The target is an Hcp1 family type VI secretion system effector from Betaproteobacteria.

Target sequence: MARSDMFLKLTGQRTGAIVGESNDKIFANQIDIADWSWGMTAPSTTSGQRSGRVALQELKLVKAVDKASTALMSVMNTNDVLSSVELTVRKSGGAGQSLVYFVLKLTGARVNSYDVSSTVGEDGSPVLMEHIGMSFKSITIDYTPQSATGGAVGTSSFTGTAGPEA

Starting minibinder: GEELYIRILLRKLEKFIPSEEARERVRELLREKIRTGMSFLDFAKKVFEALGGRISMYNLQEILMQAAYEYYDAEEAQ

In silico complex, binder last:
């Protein structure tokens, strides 16, 4: 199995930690993520002027079935809240260097879609993959620059909210 | 356990720790991380603040990961 560089940490409001099967020493028992996407759009008129509020898209995740899968099914089935969802993206450099350079956090999240299907794995055997969509009350994204210049260089952040107007 | 992890971390951060107060703060932060399951980035941000800008976040993260790997390797060897 290829080594993962994307990990998901889940906390259910009722259930507490929802654990996966990651073997990473730093992100042990988190959920290995194969793919993800998120975005935001700004509506405009035919003249190109802004016509409404920015829409924050749902977080879309792709992962293999693991022991978190039935917890996610249950959370969606009971319309429970995920108080915290944290997606961590790590970059590996040469000579054993690693950097957590992109972290996406959701609060007040709910699972809005869940699909599982089989596909063909690297060896031709079937693999069960699931696609999960999440809505949220807030999203925070932290980016860590790779440059080592200046001792005060920290992270840069974005925070968005999907308030009642959304 | 925990005391070994603390020793490894403080050794690797030694030249960036400006005071005994900062050293104790870093020790407390690692205990909190272990106790609460604080995320890697949240921990890194708090250590960065405790070190008062003496190290970049990029270099700090490398040290934090190296300390974690050294600790877990030592635990596996026992």
């Amino acid at each position: 199995m290829a080594r993962s560089d994307m990990f998901l940490k889940l906390t259910g409001q009722r259930t507490g930690a929802i654990v996966g099967e990651s073997n990473d020493k730093i992100f042990a028992n988190q959920i290995d993520i194969a793919d993800w996407s998120w975005g935001m759009t700004a509506p405009s008129t035919t003249s190109g002027q802004r016509s409404g509020r920015v829409a924050l898209q749902e977080l879309k995740l792709v992962k293999a079935v693991d022991k978190a899968s039935t917890a996610l099914m249950s959370v969606m089935n009971t319309n429970d809240v995920l108080s915290s969802v944290e997606l961590t993206v790590r970059k590996s450099g040469g000579a054993g260097q690693s950097l957590v350079y992109f972290v996406l956090k959701l609060t007040g999240a709910r699972v809005n879609s869940y699909d599982v299907s089989s596909t063909v794995g690297e060896d031709g055997s079937p693999v069960l993959m699931e696609h999960i969509g999440m809505s949220f009350k807030s999203i925070t994204i932290d980016y860590t620059p790779q440059s080592a210049t200046g001792g005060a260089v920290g992270t840069s952040s974005f925070t968005g909210t999907a308030g009642p107007e959304a | 356990g925990e005391e070994l992890y603390i020793r490894i971390l403080l050794r690797k951060l030694e030249k960036f720790i400006p005071s005994e107060e900062a050293r104790e703060r870093v020790r407390e932060l690692l205990r909190e991380k272990i106790r609460t399951g604080m995320s890697f980035l949240d921990f890194a941000k708090k250590v960065f603040e405790a070190l008062g800008g003496r190290i970049s976040m990029y270099n700090l993260q490398e040290i934090l990961m190296q300390a974690a790997y050294e600790y877990y390797d030592a635990e596996e060897a026992q």

All structures and binding effects here are computed, not measured, and may be mistaken.

## Round 1: G37E and K45Y

Together, G37E and K45Y sharply reduce predicted affinity. In the starting binder, the Gly37 backbone hydrogen-bonds to target Lys9, and Lys45 forms a salt bridge with target Asp142. The variant cannot be placed reliably, so neither substitution can be singled out. The starting design remains the incumbent.

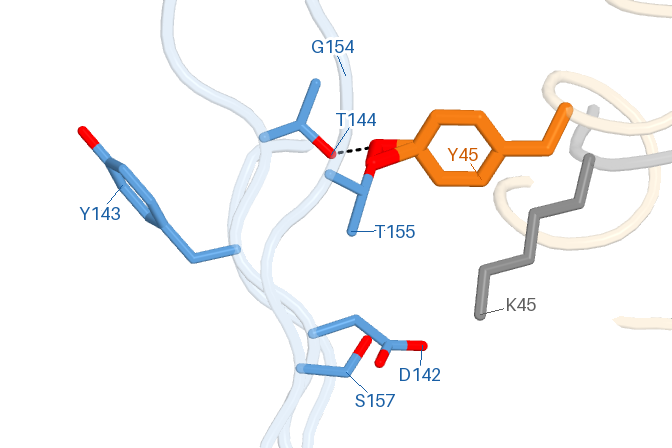
K45Y near target Asp142 and Thr155, with the old side chain gray, the new one orange and target residues blue. Each close-up shows one of several predicted models, with close polar atoms joined by dashes; only those that persist from model to model count as bonds in the text.

## Round 2: S39R and D42E

For S39R with D42E, the computed result is a large loss against the incumbent. Binder Ser39 ordinarily hydrogen-bonds to target Glu86, while Asp42 pairs with target Lys105. Longer side chains may fit this polar patch poorly, but there is no trustworthy pose to check.

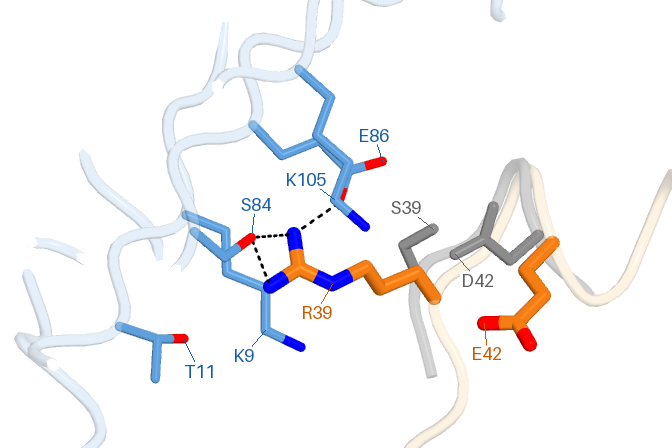
S39R and D42E near target Lys9, Glu86 and Lys105.

## Round 3: K45R and Y72F

With K45R and Y72F introduced, predicted affinity falls steeply. Both look conservative: arginine keeps the charge that pairs with target Asp142, and phenylalanine keeps the ring that rests on target Lys25. With the variant's placement uncertain, the contacts offer no explanation.

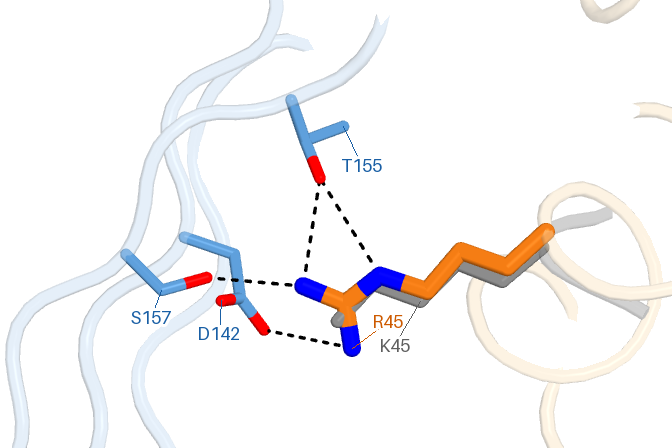
K45R near target Asp142, Thr155 and Ser157.

## Round 4: Q61Y and E62K

Expected affinity after Q61Y and E62K is reduced. On binder helix 4, Gln61 lies against target Leu99 and Val100, hydrogen-bonding to the Val100 backbone and to Thr144. Binder Glu62 only grazes target Gln97 and Ser98. A bulky ring may not fit where the amide does, though no dependable model of this complex emerges.

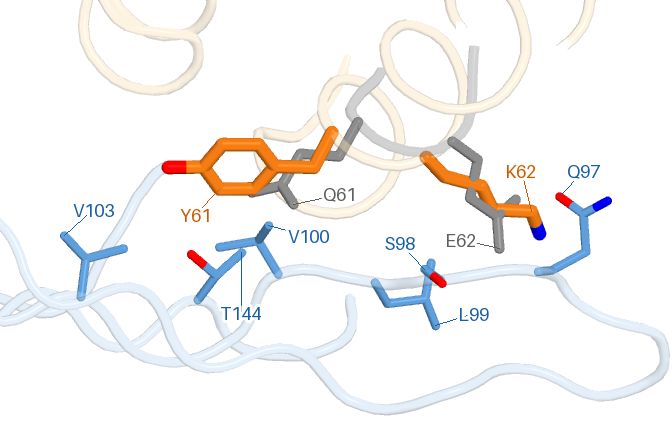
Q61Y and E62K near target Gln97, Leu99, Val100 and Thr144.

## Round 5: L41F and E49K

The L41F and E49K variant is predicted to bind far more tightly, and becomes the incumbent. On helix 3, Phe41 keeps leucine's contacts with target Val103 and Asp142 and also reaches Thr155. Binder position 49 makes no lasting contact before or after. The larger ring plausibly fills the surface better, outweighing some lost helix 4 packing, although the charge reversal could contribute.

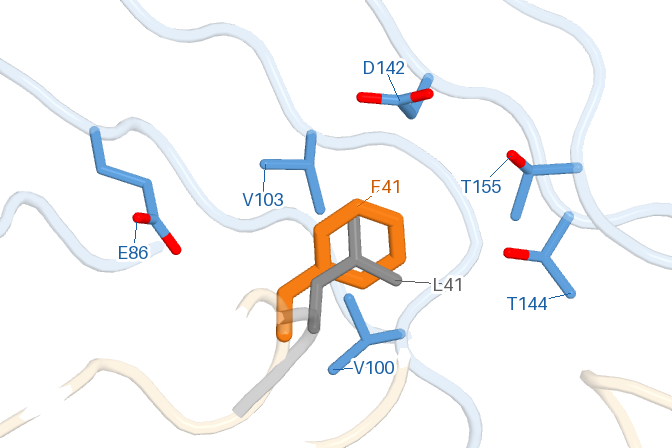
L41F near target Val103, Asp142 and Thr155.

## Round 6: D42Y and S56F

D42Y with S56F is flagged for a predicted affinity loss. Phe56, in a binder loop, settles against target Ala148 and Val153, where serine made little contact. Tyr42, however, gives up the salt bridge to target Lys105 and finds no replacement, which may cost more than the new packing returns.

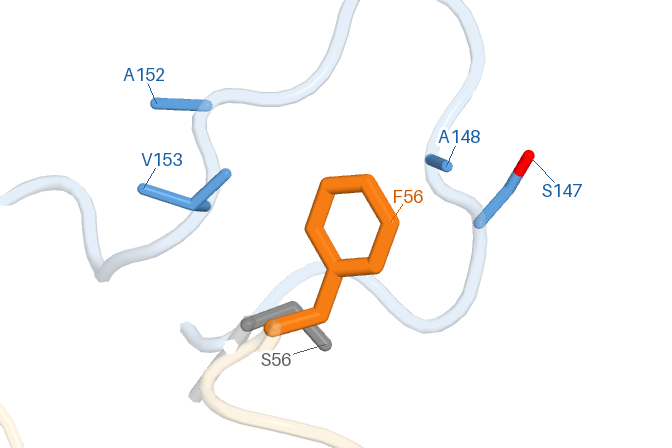
S56F near target Ser147, Ala148 and Val153.

## Round 7: Y58L and A68L

The Y58L and A68L substitutions greatly weaken modelled binding. Leu58 still meets target Leu99 but trades Gln146 for Thr144, and Leu68 makes fuller contact with target Ile26. Further along helix 4, binder Asp73 and Glu76 lose their salt bridges to target Lys25, suggesting that the helix sits less comfortably.

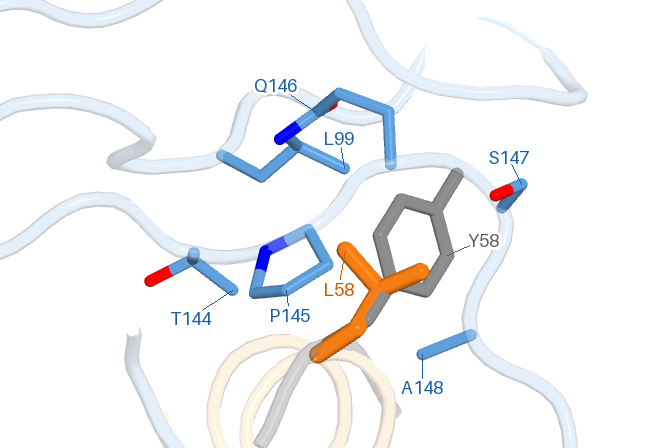
Y58L near target Leu99, Thr144 and Gln146.

## Round 8: Y58E and D73L

For Y58E with D73L, the prediction is a heavy loss against the incumbent. Glu58 abandons tyrosine's packing against target Leu99 and Gln146, and Leu73 cannot pair with target Lys25. Neither new side chain engages the target consistently, and the binder shifts position. Either loss could be responsible.

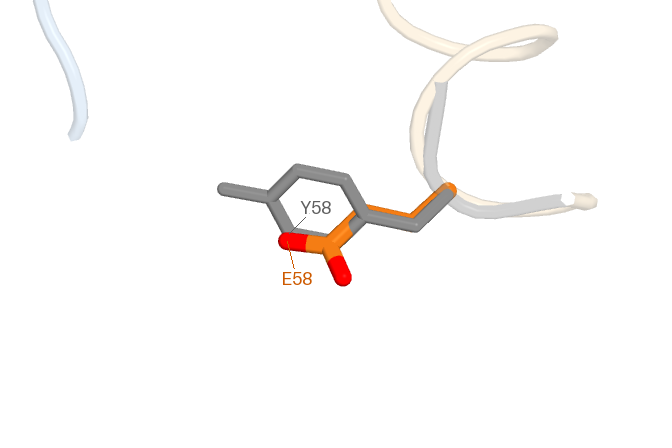
Y58E, with the old binder superposed on the new pose and no target residue near enough to draw.

## Round 9: F41W and M65Y

With F41W and M65Y introduced, computed affinity holds about steady, and neither is kept. Trp41 retains phenylalanine's contacts, reaches target Val100 and hydrogen-bonds to Asp142. Tyr65 stays on target Ile26 while exchanging Ser98 for Gln97 and Leu99. Losses elsewhere may offset these additions: binder Gln61 no longer bonds to target Thr144, nor binder Glu76 to target Lys25.

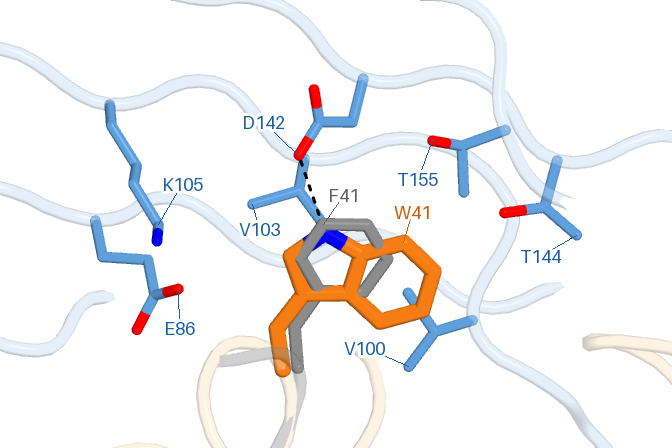
F41W near target Val100, Val103, Asp142 and Thr155.

## Round 10: F40I and F41I

Predicted affinity after F40I and F41I is much reduced. Binder Phe40 covers target Ile26, Phe27 and Val100, whereas Ile40 reaches only Phe27. Ile41 likewise keeps only target Val103. Hydrophobicity alone seems insufficient, since short, branched side chains cannot span the surface the rings cover.

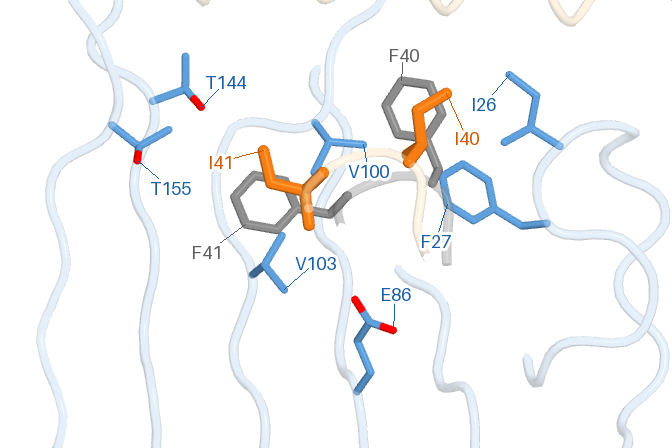
F40I and F41I near target Ile26, Phe27, Val100 and Val103.

## Round 11: Q61Y and M65D

The Q61Y and M65D variant is expected to bind far more weakly than the incumbent. Tyr61 leans on target Tyr101 and Thr144 without glutamine's hydrogen bonds, and binder Phe40 and Phe41 change partners. Asp65 replaces methionine with a charge against hydrophobic target Ile26 and Leu99, probably at a desolvation cost. Both variants carrying Tyr61 lose, hinting that this site dislikes bulk.

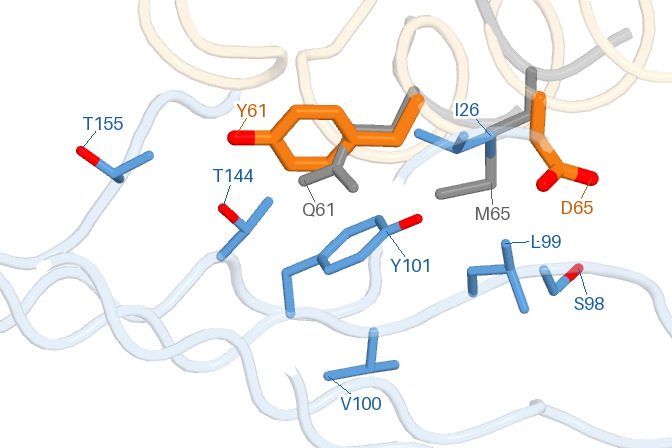
Q61Y and M65D near target Ile26, Leu99, Tyr101 and Thr144.

## Round 12: F48V and I55P

F48V with I55P draws a flag for a large predicted loss. Binder Phe48 lies over target Val153 and Gly154, where glycine leaves the backbone accessible to a flat ring. Valine falls short of that surface. Pro55 loses only a glancing contact with target Ala152, but might also distort the binder's loop.

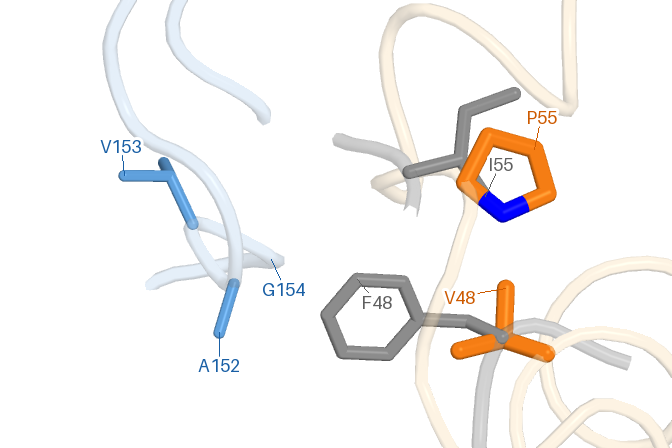
F48V and I55P near target Ala152, Val153 and Gly154.

## Round 13: S56P and Q61N

The S56P and Q61N substitutions enhance predicted affinity, and join L41F and E49K in the incumbent. Pro56, like serine, only brushes the target, but may stiffen the loop before helix 4. The shorter Asn61 keeps its packing and the hydrogen bond to the target Val100 backbone while releasing Thr144. Binder Tyr58 now lies against target Thr144 and Pro145 and hydrogen-bonds to Gln146, which may explain the gain. The salt bridge from binder Lys45 to target Asp142 disappears, so it looks dispensable, as does the Thr144 hydrogen bond.

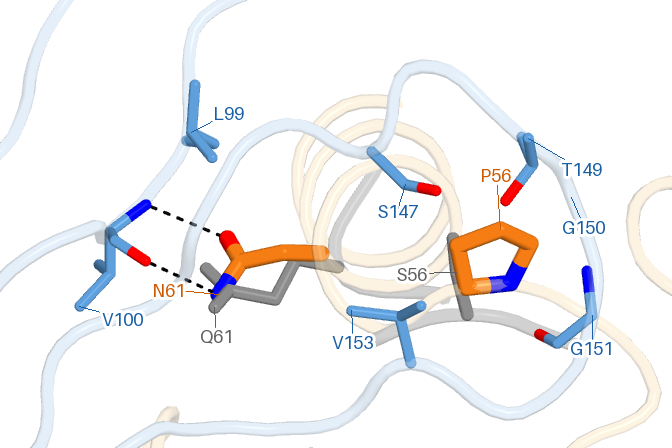
S56P and Q61N near target Leu99, Val100, Ser147 and Val153.

## Round 14: G37W and I55L

For G37W with I55L, modelled binding drops far below the incumbent's. Trp37 spreads across target Lys9, Ala17 and Val19, where glycine hardly touched, while Leu55 loses a faint contact with target Gly151. Elsewhere, binder Asp42 loses its salt bridge to target Lys105, and binder Met57 its backbone hydrogen bond to target Val153. Altering these loops apparently disturbs more valuable interactions than it creates.

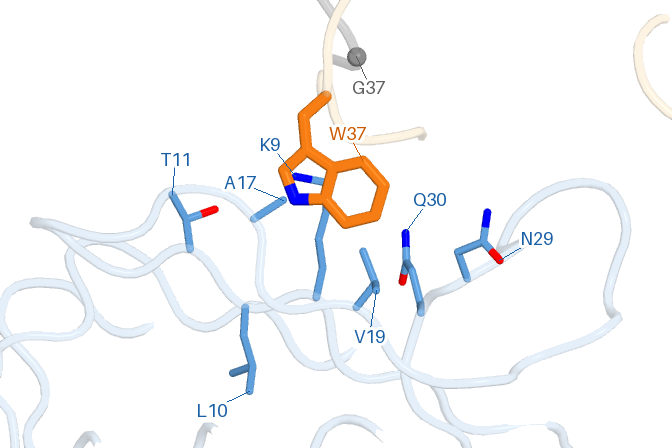
G37W near target Lys9, Ala17 and Val19.

## Round 15: F41L and Y69E

With F41L and Y69E introduced, predicted affinity falls. Returning to leucine forfeits target Thr155, consistent with the reading of round 5. Glu69 keeps target Ile26 but loses tyrosine's hydrogen bonds to target Asp24 and Arg90, along with its packing against Asp24 and Lys25. Both substitutions may contribute.

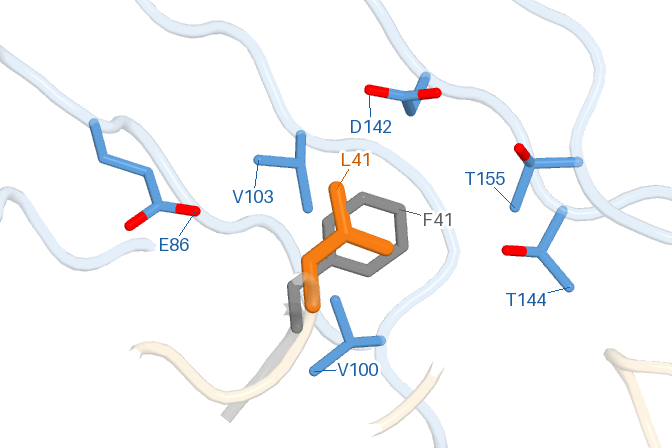
F41L near target Val103, Asp142 and Thr155.

## What the predictions favor

The best design comes from round 13. It carries L41F, E49K, S56P and Q61N, has a confidently modelled interface, and is predicted to bind far better than the start.

Final sequence: GEELYIRILLRKLEKFIPSEEARERVRELLREKIRTGMSFFDFAKKVFKALGGRIPMYNLNEILMQAAYEYYDAEEAQ

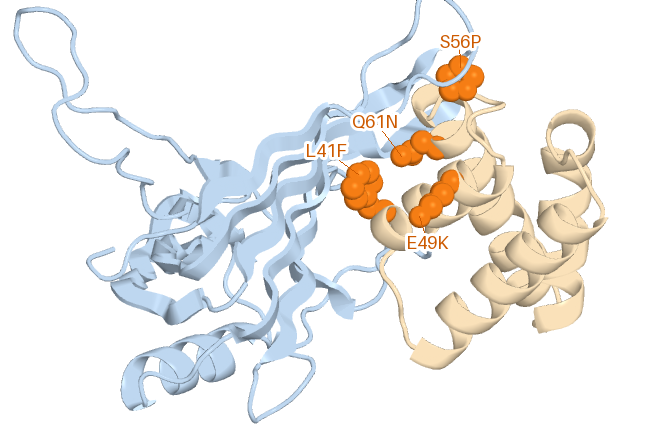
The final complex, with the target pale blue, the binder pale orange and the side chains changed by L41F, E49K, S56P and Q61N as orange spheres.

Because substitutions come in pairs, individual preferences are inferences. On helix 3, the predictions favor aromatic rings: Phe40 against target Ile26 and Val100, Phe41 (or perhaps tryptophan) spanning target Val103 and Thr155, and Phe48 over target Val153 and Gly154.

On helix 4, they favor tyrosines at 58 and 69 that both pack and hydrogen-bond, a compact amide at 61 facing the target Val100 backbone, and a sizeable uncharged residue at 65 beside target Ile26. Proline suits position 56, just ahead of this helix. The polar links worth preserving run from binder Ser39, Asp42, Glu76 and the Met57 backbone to target Glu86, Lys105, Lys25 and Val153, respectively.

The predictions disfavor replacing the interface rings with smaller or acidic side chains, placing charge against hydrophobic patches, and adding bulk at binder positions 37, 42 or 61 at the expense of established polar contacts.